# Mutating a minibinder against a HicA family toxin

The target is an addiction module toxin of the HicA family.

Target sequence: MPRLPVVKPKDLIKFFRKNGFKVARQTGSHVRLHHGDGRKITIAVHNRPLKKGTLRAILRQAEMTVEELLKGL

Starting binder sequence: DEYYEELFQDLATRINHLAQAPGGMSVREVRRTIRRYARKLRGASRRERREFKRNILDFVDDALFADYARIIKRIINRIL

Backbone model:
């Protein structure tokens, strides 16, 4: 079972942008990303690592795997 | 791995869908959803309930816009 990496919001946003997500809106410290197939995610940008549960939830909503994340970091 | 970790992941998914609703977030639907999950937690230890609540509050802070997060956190704190 692959372990979740320690990932900061900026690194996660960069990963999603490499994978077809585009910034649709930014409100304060929050960034909204849209994929052409209708997937949408929001990420608060701060300087601490994302909690493991939150990272897993965001990946689930982006319909991307831990393996894909590990390859793209 | 644990039943309550998956329950948290399920709740996070449902909250995210409600926050993305085209006509805006329905507070009534959010409240109803959180009540349903509170019932599923009846078998959880006090520690498991605290961890579940902490996990969902952390998710809401990091994955939703602040105005929606504020509303949802108030509901979570009242019900869970």
């Amino acid at each position: 079972m692959p372990r979740l990496p320690v990932v900061k919001p900026k690194d996660l946003i960069k990963f999603f942008r490499k994978n077809g997500f585009k910034v649709a809106r930014q409100t304060g410290s929050h960034v909204r990303l849209h994929h052409g197939d209708g997937r949408k995610i929001t990420i608060a940008v701060h300087n601490r690592p994302l909690k493991k549960g939150t990272l897993r939830a965001i990946l689930r909503q982006a319909e991307m795997t831990v393996e894909e994340l590990l390859k793209g970091l | 791995d644990e039943y309550y970790e998956e329950l948290f992941q399920d709740l996070a998914t449902r909250i995210n869908h409600l926050a993305q609703a085209p006509g805006g977030m329905s507070v009534r639907e959010v409240r109803r959803t959180i009540r349903r999950y509170a019932r599923k937690l009846r078998g959880a230890s006090r520690r498991e309930r605290r961890e579940f609540k902490r996990n969902i509050l952390d998710f809401v802070d990091d994955a939703l816009f602040a105005d929606y997060a504020r509303i949802i956190k108030r509901i979570i704190n009242r019900i869970l």

All structures and binding effects described here are computed predictions, not measurements.

## Ile15 to Leu

Mutating binder Ile15 to Leu seems to help predicted binding. Neither side chain at this helix 1 position makes steady contact with the target, so contacts do not explain the gain. Leucine generally suits helices better than the beta-branched isoleucine, and it may steady the binder's fold. This variant becomes the baseline, the design that later mutations build on and are compared with.

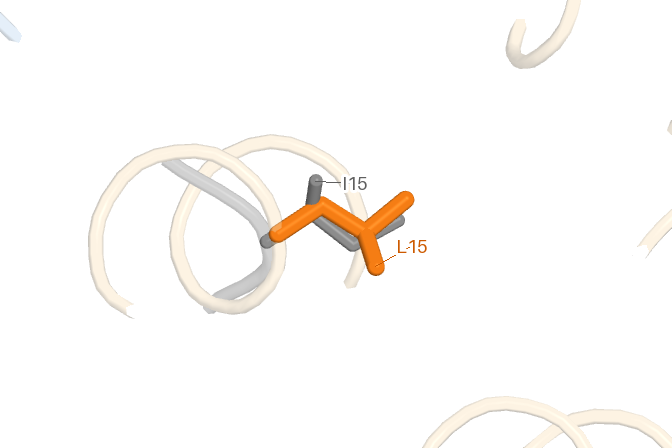
Binder Ile15 to Leu, with the old side chain gray and the new one orange; target residues, blue in close-ups, are too distant to appear here. In every panel, a dashed line is a polar contact in that particular model; the description keeps to bonds found in a majority of the models.

## Glu5 to Tyr

Carrying Glu5 to Tyr, the binder is predicted to interact far more weakly than the baseline. In helix 1, Glu5 forms a salt bridge with target Arg56, whereas tyrosine rests against target Gly53 and Arg56. The bridge from binder Asp58 to target Lys51 also disappears, suggesting that the bulky ring disturbs how the binder sits. Glu5 stays.

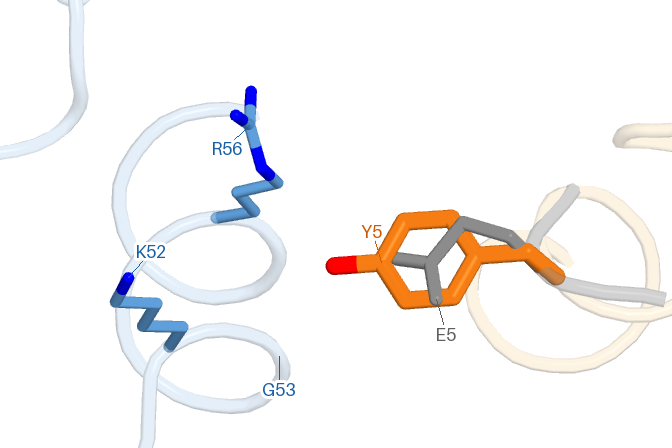
Binder Glu5 to Tyr, beside target Lys52, Gly53 and Arg56.

## Leu64 to Phe and Ala66 to Pro

The variant with Leu64 to Phe and Ala66 to Pro is modelled to bind more tightly than the baseline. Binder loop residue 64 keeps its backbone hydrogen bond to target His30, while Pro66, in helix 4, packs against that histidine, which alanine only grazed. Nearby, binder Phe59 and Asp62 gain packing with target Thr54 as several other packing contacts are lost.

Proline may help by adding contact and stiffening the junction of loop and helix, but neither mutation is tested alone. Both are carried forward.

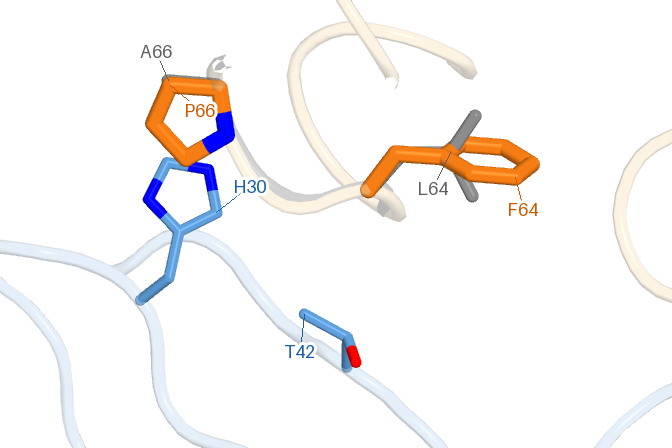
Binder Leu64 to Phe and Ala66 to Pro, with target His30 and Thr42.

## Phe8 to Arg

With Phe8 to Arg, the binder is expected to bind far more weakly than the baseline. Phe8, in helix 1, lies against target Gly53, and the arginine variant cannot be placed reliably on the target. Glycine leaves the helix backbone exposed, a surface that probably suits a flat ring better than a flexible, charged chain. Phe8 stays.

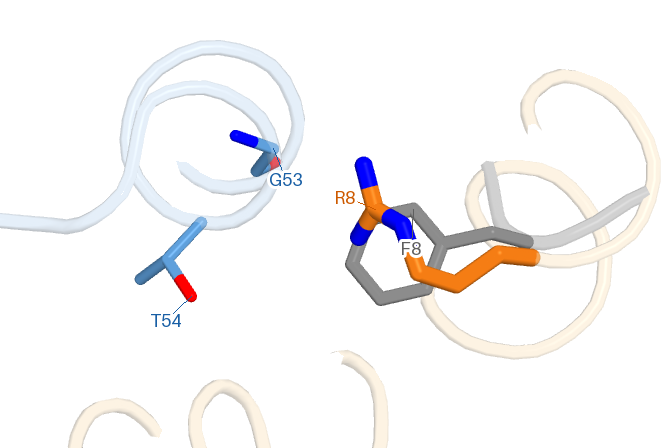
Binder Phe8 to Arg, laid onto the earlier design's pose, near target Gly53 and Thr54.

## Gln9 to Phe

Mutating binder Gln9 to Phe seems to hurt predicted binding badly. From helix 1, Gln9 hydrogen-bonds to the backbone of target Gly53 and Ala57 and packs against target Arg56, Ala57 and Arg60. The variant yields no trustworthy binding arrangement, plausibly because a phenyl ring cannot replace the amide's hydrogen bonds. The baseline is unchanged.

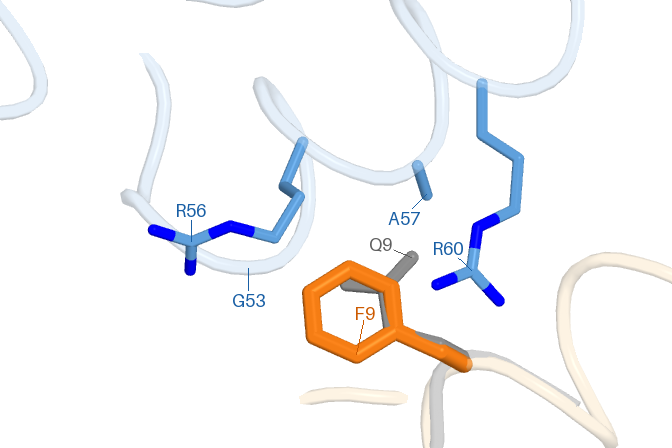
Binder Gln9 to Phe, laid onto the earlier design's pose, with target Gly53, Arg56, Ala57 and Arg60.

## Glu51 to Asp and Phe65 to Met

Carrying Glu51 to Asp and Phe65 to Met, the binder forms a stronger predicted interaction than the baseline. Binder residue 51, in helix 3, has no lasting target contact in either form. In the loop, Phe65 lies across target Arg25, Thr27, His30, Arg32 and Thr42, and methionine retains the contacts with Thr27, His30 and Thr42.

Binder Asp61 gains a backbone hydrogen bond to target His30, and binder Ala63 regains packing with target Ile58. Flexible methionine may let the loop settle against the target's strands, although its share of the gain is not isolated. Both mutations join the baseline.

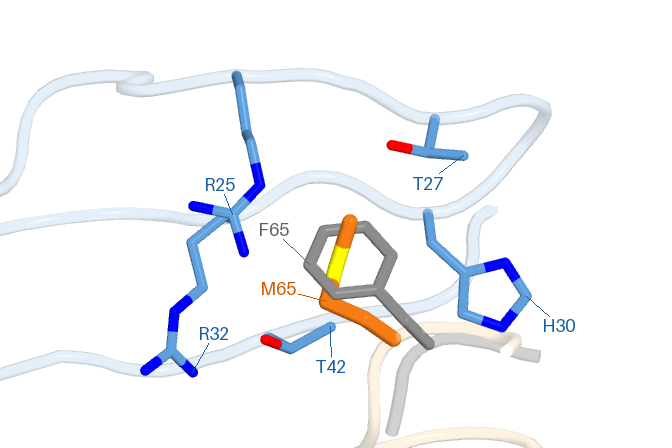
Binder Phe65 to Met, with target Arg25, Thr27, His30, Arg32 and Thr42.

## Glu29 to Arg and Tyr68 to Asp

The variant with Glu29 to Arg and Tyr68 to Asp is computed to bind more tightly than the baseline. These binder positions, in helices 2 and 4, make no steady target contact before or after, so the contacts offer no explanation. Both mutations are kept.

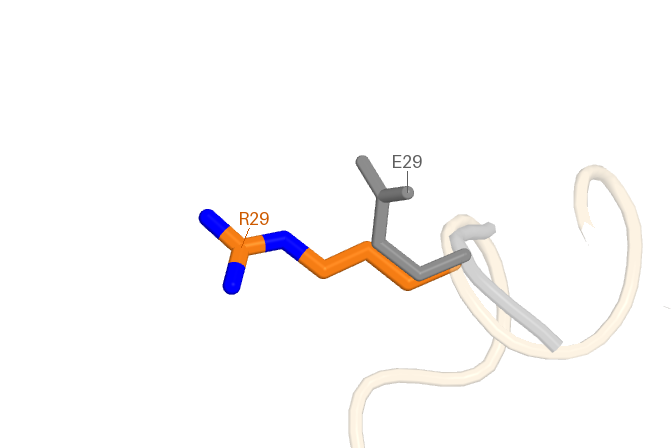
Binder Glu29 to Arg, with no target residue near enough to draw.

## Gln9 to Glu

With Gln9 to Glu, the binder is predicted to bind far more weakly than the baseline. Glutamate still touches target Arg56 and gains a salt bridge with target Arg60, but loses the hydrogen bonds to the target backbone. It has nearly the shape of glutamine yet cannot donate a hydrogen bond, which suggests that the amide matters more here than complementary charge. Gln9 stays.

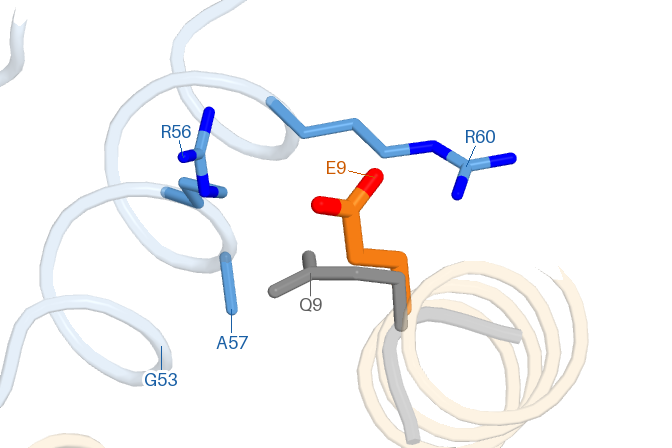
Binder Gln9 to Glu, beside target Gly53, Arg56, Ala57 and Arg60.

## Gln9 to Trp and Phe64 to Arg

Together, Gln9 to Trp and Phe64 to Arg seem to hurt predicted binding severely. The variant has no dependable placement, so its contacts are unknown. Binder Phe64 only brushes target His30 and Thr42 in the baseline, making loss of the Gln9 amide the likelier cause, though arginine may contribute. Neither mutation is kept.

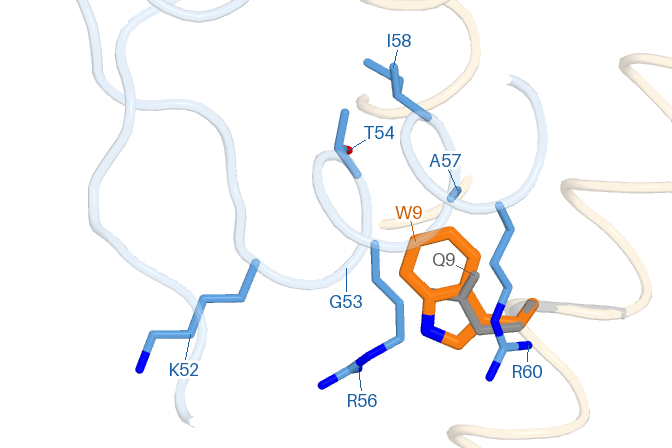
Binder Gln9 to Trp, laid onto the earlier design's pose, among target residues including Gly53, Arg56, Ala57 and Arg60.

## Ala63 to Leu

Carrying Ala63 to Leu, the binder has a far weaker modelled interaction than the baseline. Both side chains reach target Ile58 from helix 3. With leucine, however, binder Asn55 loses its hydrogen bond to target Lys51, and binder Phe59 and Asp62 lose packing with target Thr54 and Leu50, respectively. The larger side chain probably wedges the helix out of position. Ala63 stays.

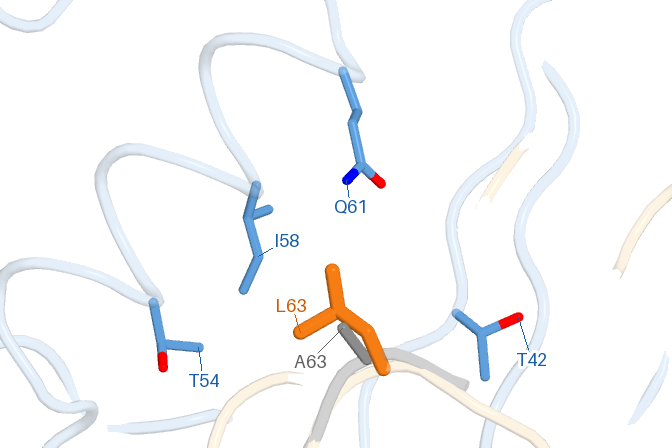
Binder Ala63 to Leu, with target Thr42, Thr54, Ile58 and Gln61.

## Glu5 to Asp and Asp61 to Thr

The variant with Glu5 to Asp and Asp61 to Thr is predicted to bind about as well as the baseline. Binder residue 61, in helix 3, bonds to target His30 through its backbone, which threonine can do too. The shorter Asp5 gives up the salt bridge with target Arg56. Unless the mutations offset each other, that bridge is dispensable, pointing to bulk as the earlier problem with tyrosine. Neither mutation is adopted.

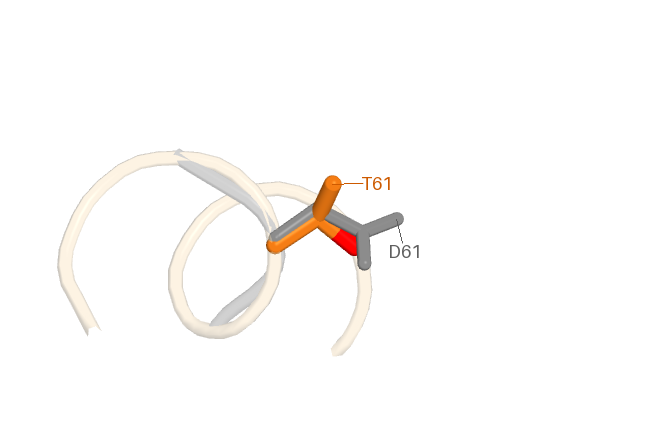
Binder Asp61 to Thr, with no target residue close enough to show.

## Gln9 to Phe and Phe64 to Leu

With Gln9 to Phe and Phe64 to Leu, the binder is expected to bind far more weakly than the baseline. Leu64 makes a backbone hydrogen bond to target His30. Phe9 lies against target Arg56, Ala57 and Arg60 without glutamine's hydrogen bonds, and binder Asn16 loses its bond to target Gln61. Packing alone appears insufficient at position 9, and the baseline stands.

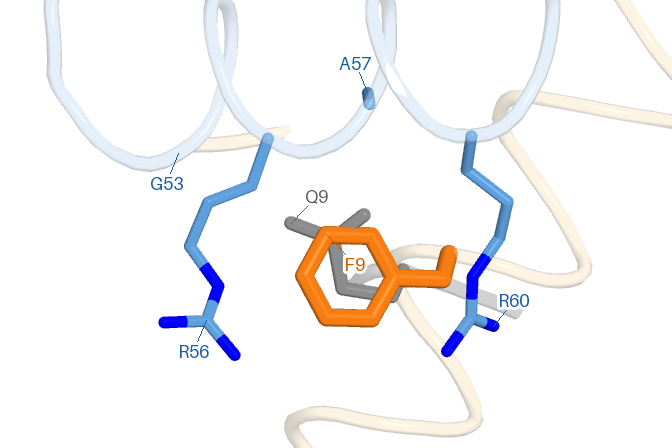
Binder Gln9 to Phe, beside target Gly53, Arg56, Ala57 and Arg60.

## Asp62 to Asn

Mutating binder Asp62 to Asn seems to make little difference to predicted binding. Either helix 3 residue forms a backbone-to-backbone hydrogen bond with target Ala44, bonds to target His46 and touches target Leu50, so the charge looks unnecessary. Binder Asn55 and Asp58 lose polar links to target Lys51, while new hydrogen bonds from binder Asp58 and Phe59 to target Thr54 may compensate. Asp62 stays.

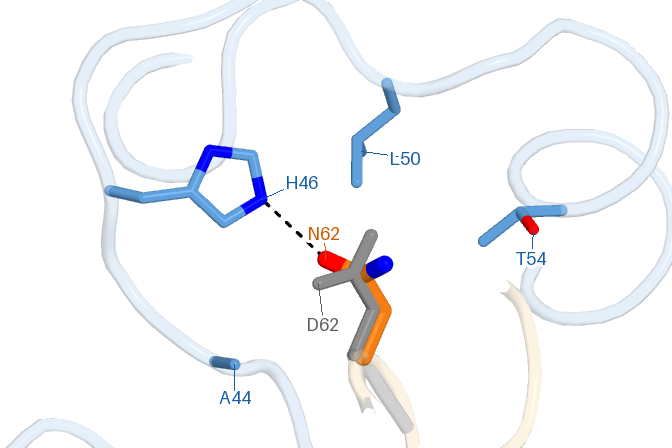
Binder Asp62 to Asn, with target Ala44, His46, Leu50 and Thr54.

## Glu6 to Asp

Carrying Glu6 to Asp, the binder roughly matches the baseline in predicted strength. Glu6, in helix 1, forms a salt bridge with target Arg60 in the starting design but hardly reaches it in the current baseline. Aspartate makes no steady contact, so there is probably little to lose. Glu6 is retained.

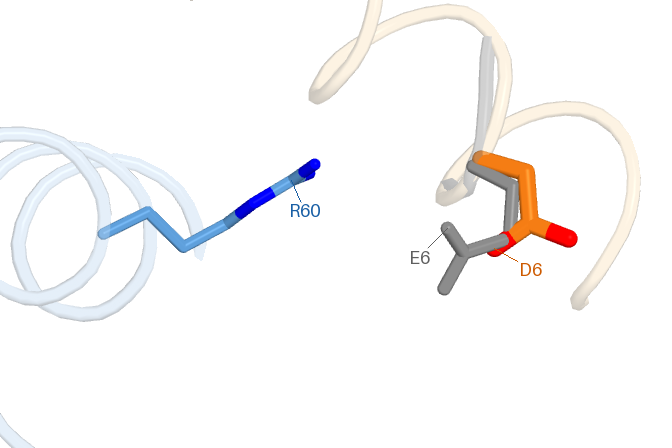
Binder Glu6 to Asp, near target Arg60.

## Phe64 to Ile

The Phe64 to Ile variant and the baseline are computed to bind about equally. Binder Phe64 only skims target His30 and Thr42, and isoleucine bonds to His30 through its backbone. The aromatic ring therefore appears to add little. The baseline keeps Phe64.

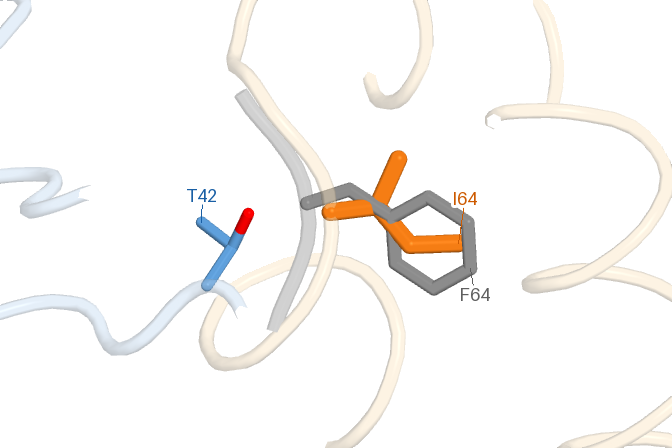
Binder Phe64 to Ile, near target Thr42.

## Gln9 to Phe and Asp62 to Leu

With Gln9 to Phe and Asp62 to Leu, the binder is predicted to bind far more weakly than the baseline. Leu62 keeps the backbone bond to target Ala44 and spreads onto target Ile43, Thr54 and Ile58, but loses the hydrogen bond to target His46. Phe9 again lacks glutamine's hydrogen bonds. Because Gln9 to Phe is very damaging alone, the leucine's own effect cannot be judged. Both are discarded.

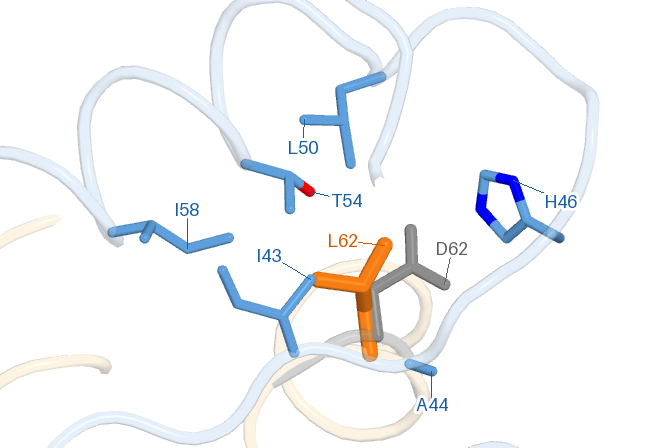
Binder Asp62 to Leu, with target Ile43, Ala44, His46, Leu50, Thr54 and Ile58.

## Asp58 to Glu and Pro66 to Ala

Combining Asp58 to Glu with Pro66 to Ala seems to hurt predicted binding greatly. In binder helix 3, Glu58 still touches target Lys51 but lacks aspartate's salt bridge. Ala66 gives up proline's packing against target Thr27 and His30, and binder Asp61 and Met65 lose contacts with the same patch. The Asp62 to Asn variant tolerates losing that salt bridge, so a loosened loop is a plausible, unproven cause. Neither mutation is kept.

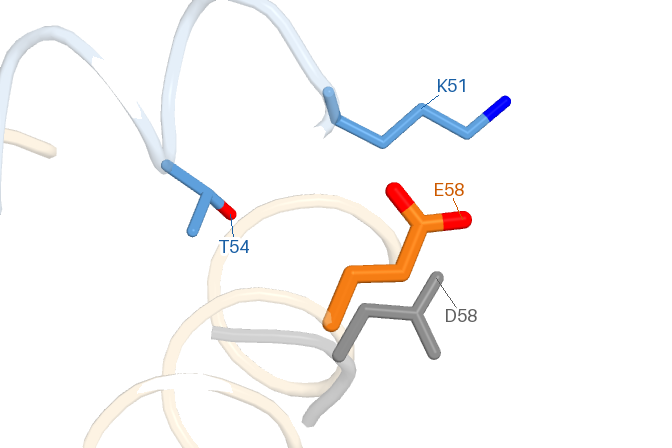
Binder Asp58 to Glu, beside target Lys51 and Thr54.

## Asn16 to Leu and Ala63 to Ser

Carrying Asn16 to Leu and Ala63 to Ser, the binder forms a far weaker predicted interaction than the baseline. In helix 1, Leu16 still touches target Gln61 but cannot make asparagine's hydrogen bond to it. The polar Ser63 makes only glancing contact with target Ile58, where alanine packed. Either loss could matter, and both mutations are rejected.

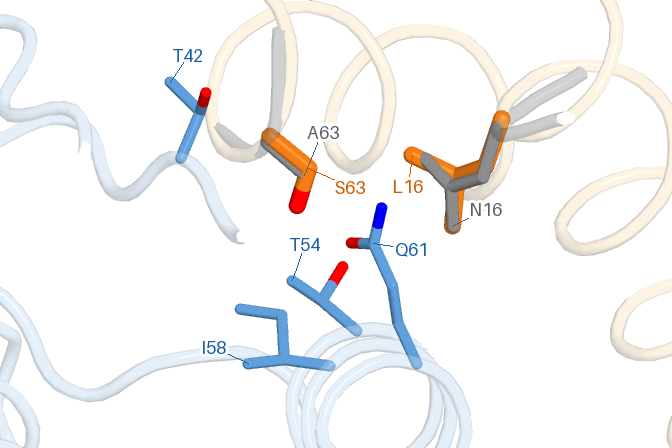
Binder Asn16 to Leu and Ala63 to Ser, with target Thr42, Thr54, Ile58 and Gln61.

## The best design

The best design carries Ile15 to Leu, Glu29 to Arg, Glu51 to Asp, Leu64 to Phe, Phe65 to Met, Ala66 to Pro and Tyr68 to Asp. It is predicted to bind far better than the starting design, with a confidently modelled interface.

Final binder sequence: DEYYEELFQDLATRLNHLAQAPGGMSVRRVRRTIRRYARKLRGASRRERRDFKRNILDFVDDAFMPDDARIIKRIINRIL

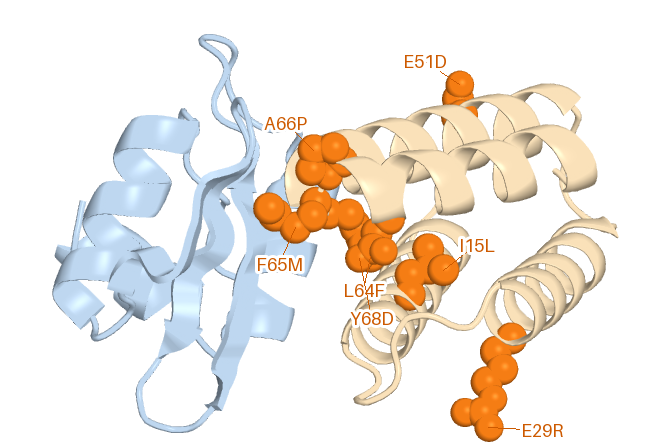
The final complex, with the target pale blue, the binder pale orange and side chains that differ from the start as orange spheres.

## What this target wants from a binder

Along the target helix from Gly53 to Gln61, the predictions favor a flat ring at binder position 8 and, most clearly, glutamine at 9 to hydrogen-bond with the backbone. They also favor a small, nonpolar alanine at 63 against target Ile58 and, less certainly, asparagine at 16 opposite target Gln61.

Binder position 62 accepts aspartate or asparagine, both bonding to target Ala44 and His46. Over target Thr27 and His30, the favored designs place methionine at 65 and proline at 66, and they keep aspartate at 58 beside target Lys51, though this evidence comes from paired mutations. Binder positions 6 and 64 tolerate the conservative changes tried.

The predictions argue against replacing binder Gln9, putting arginine at 8, or adding bulk at 5 or 63. An extra salt bridge or a larger hydrophobic side chain does not appear to make up for lost hydrogen bonds to this target's helix backbone.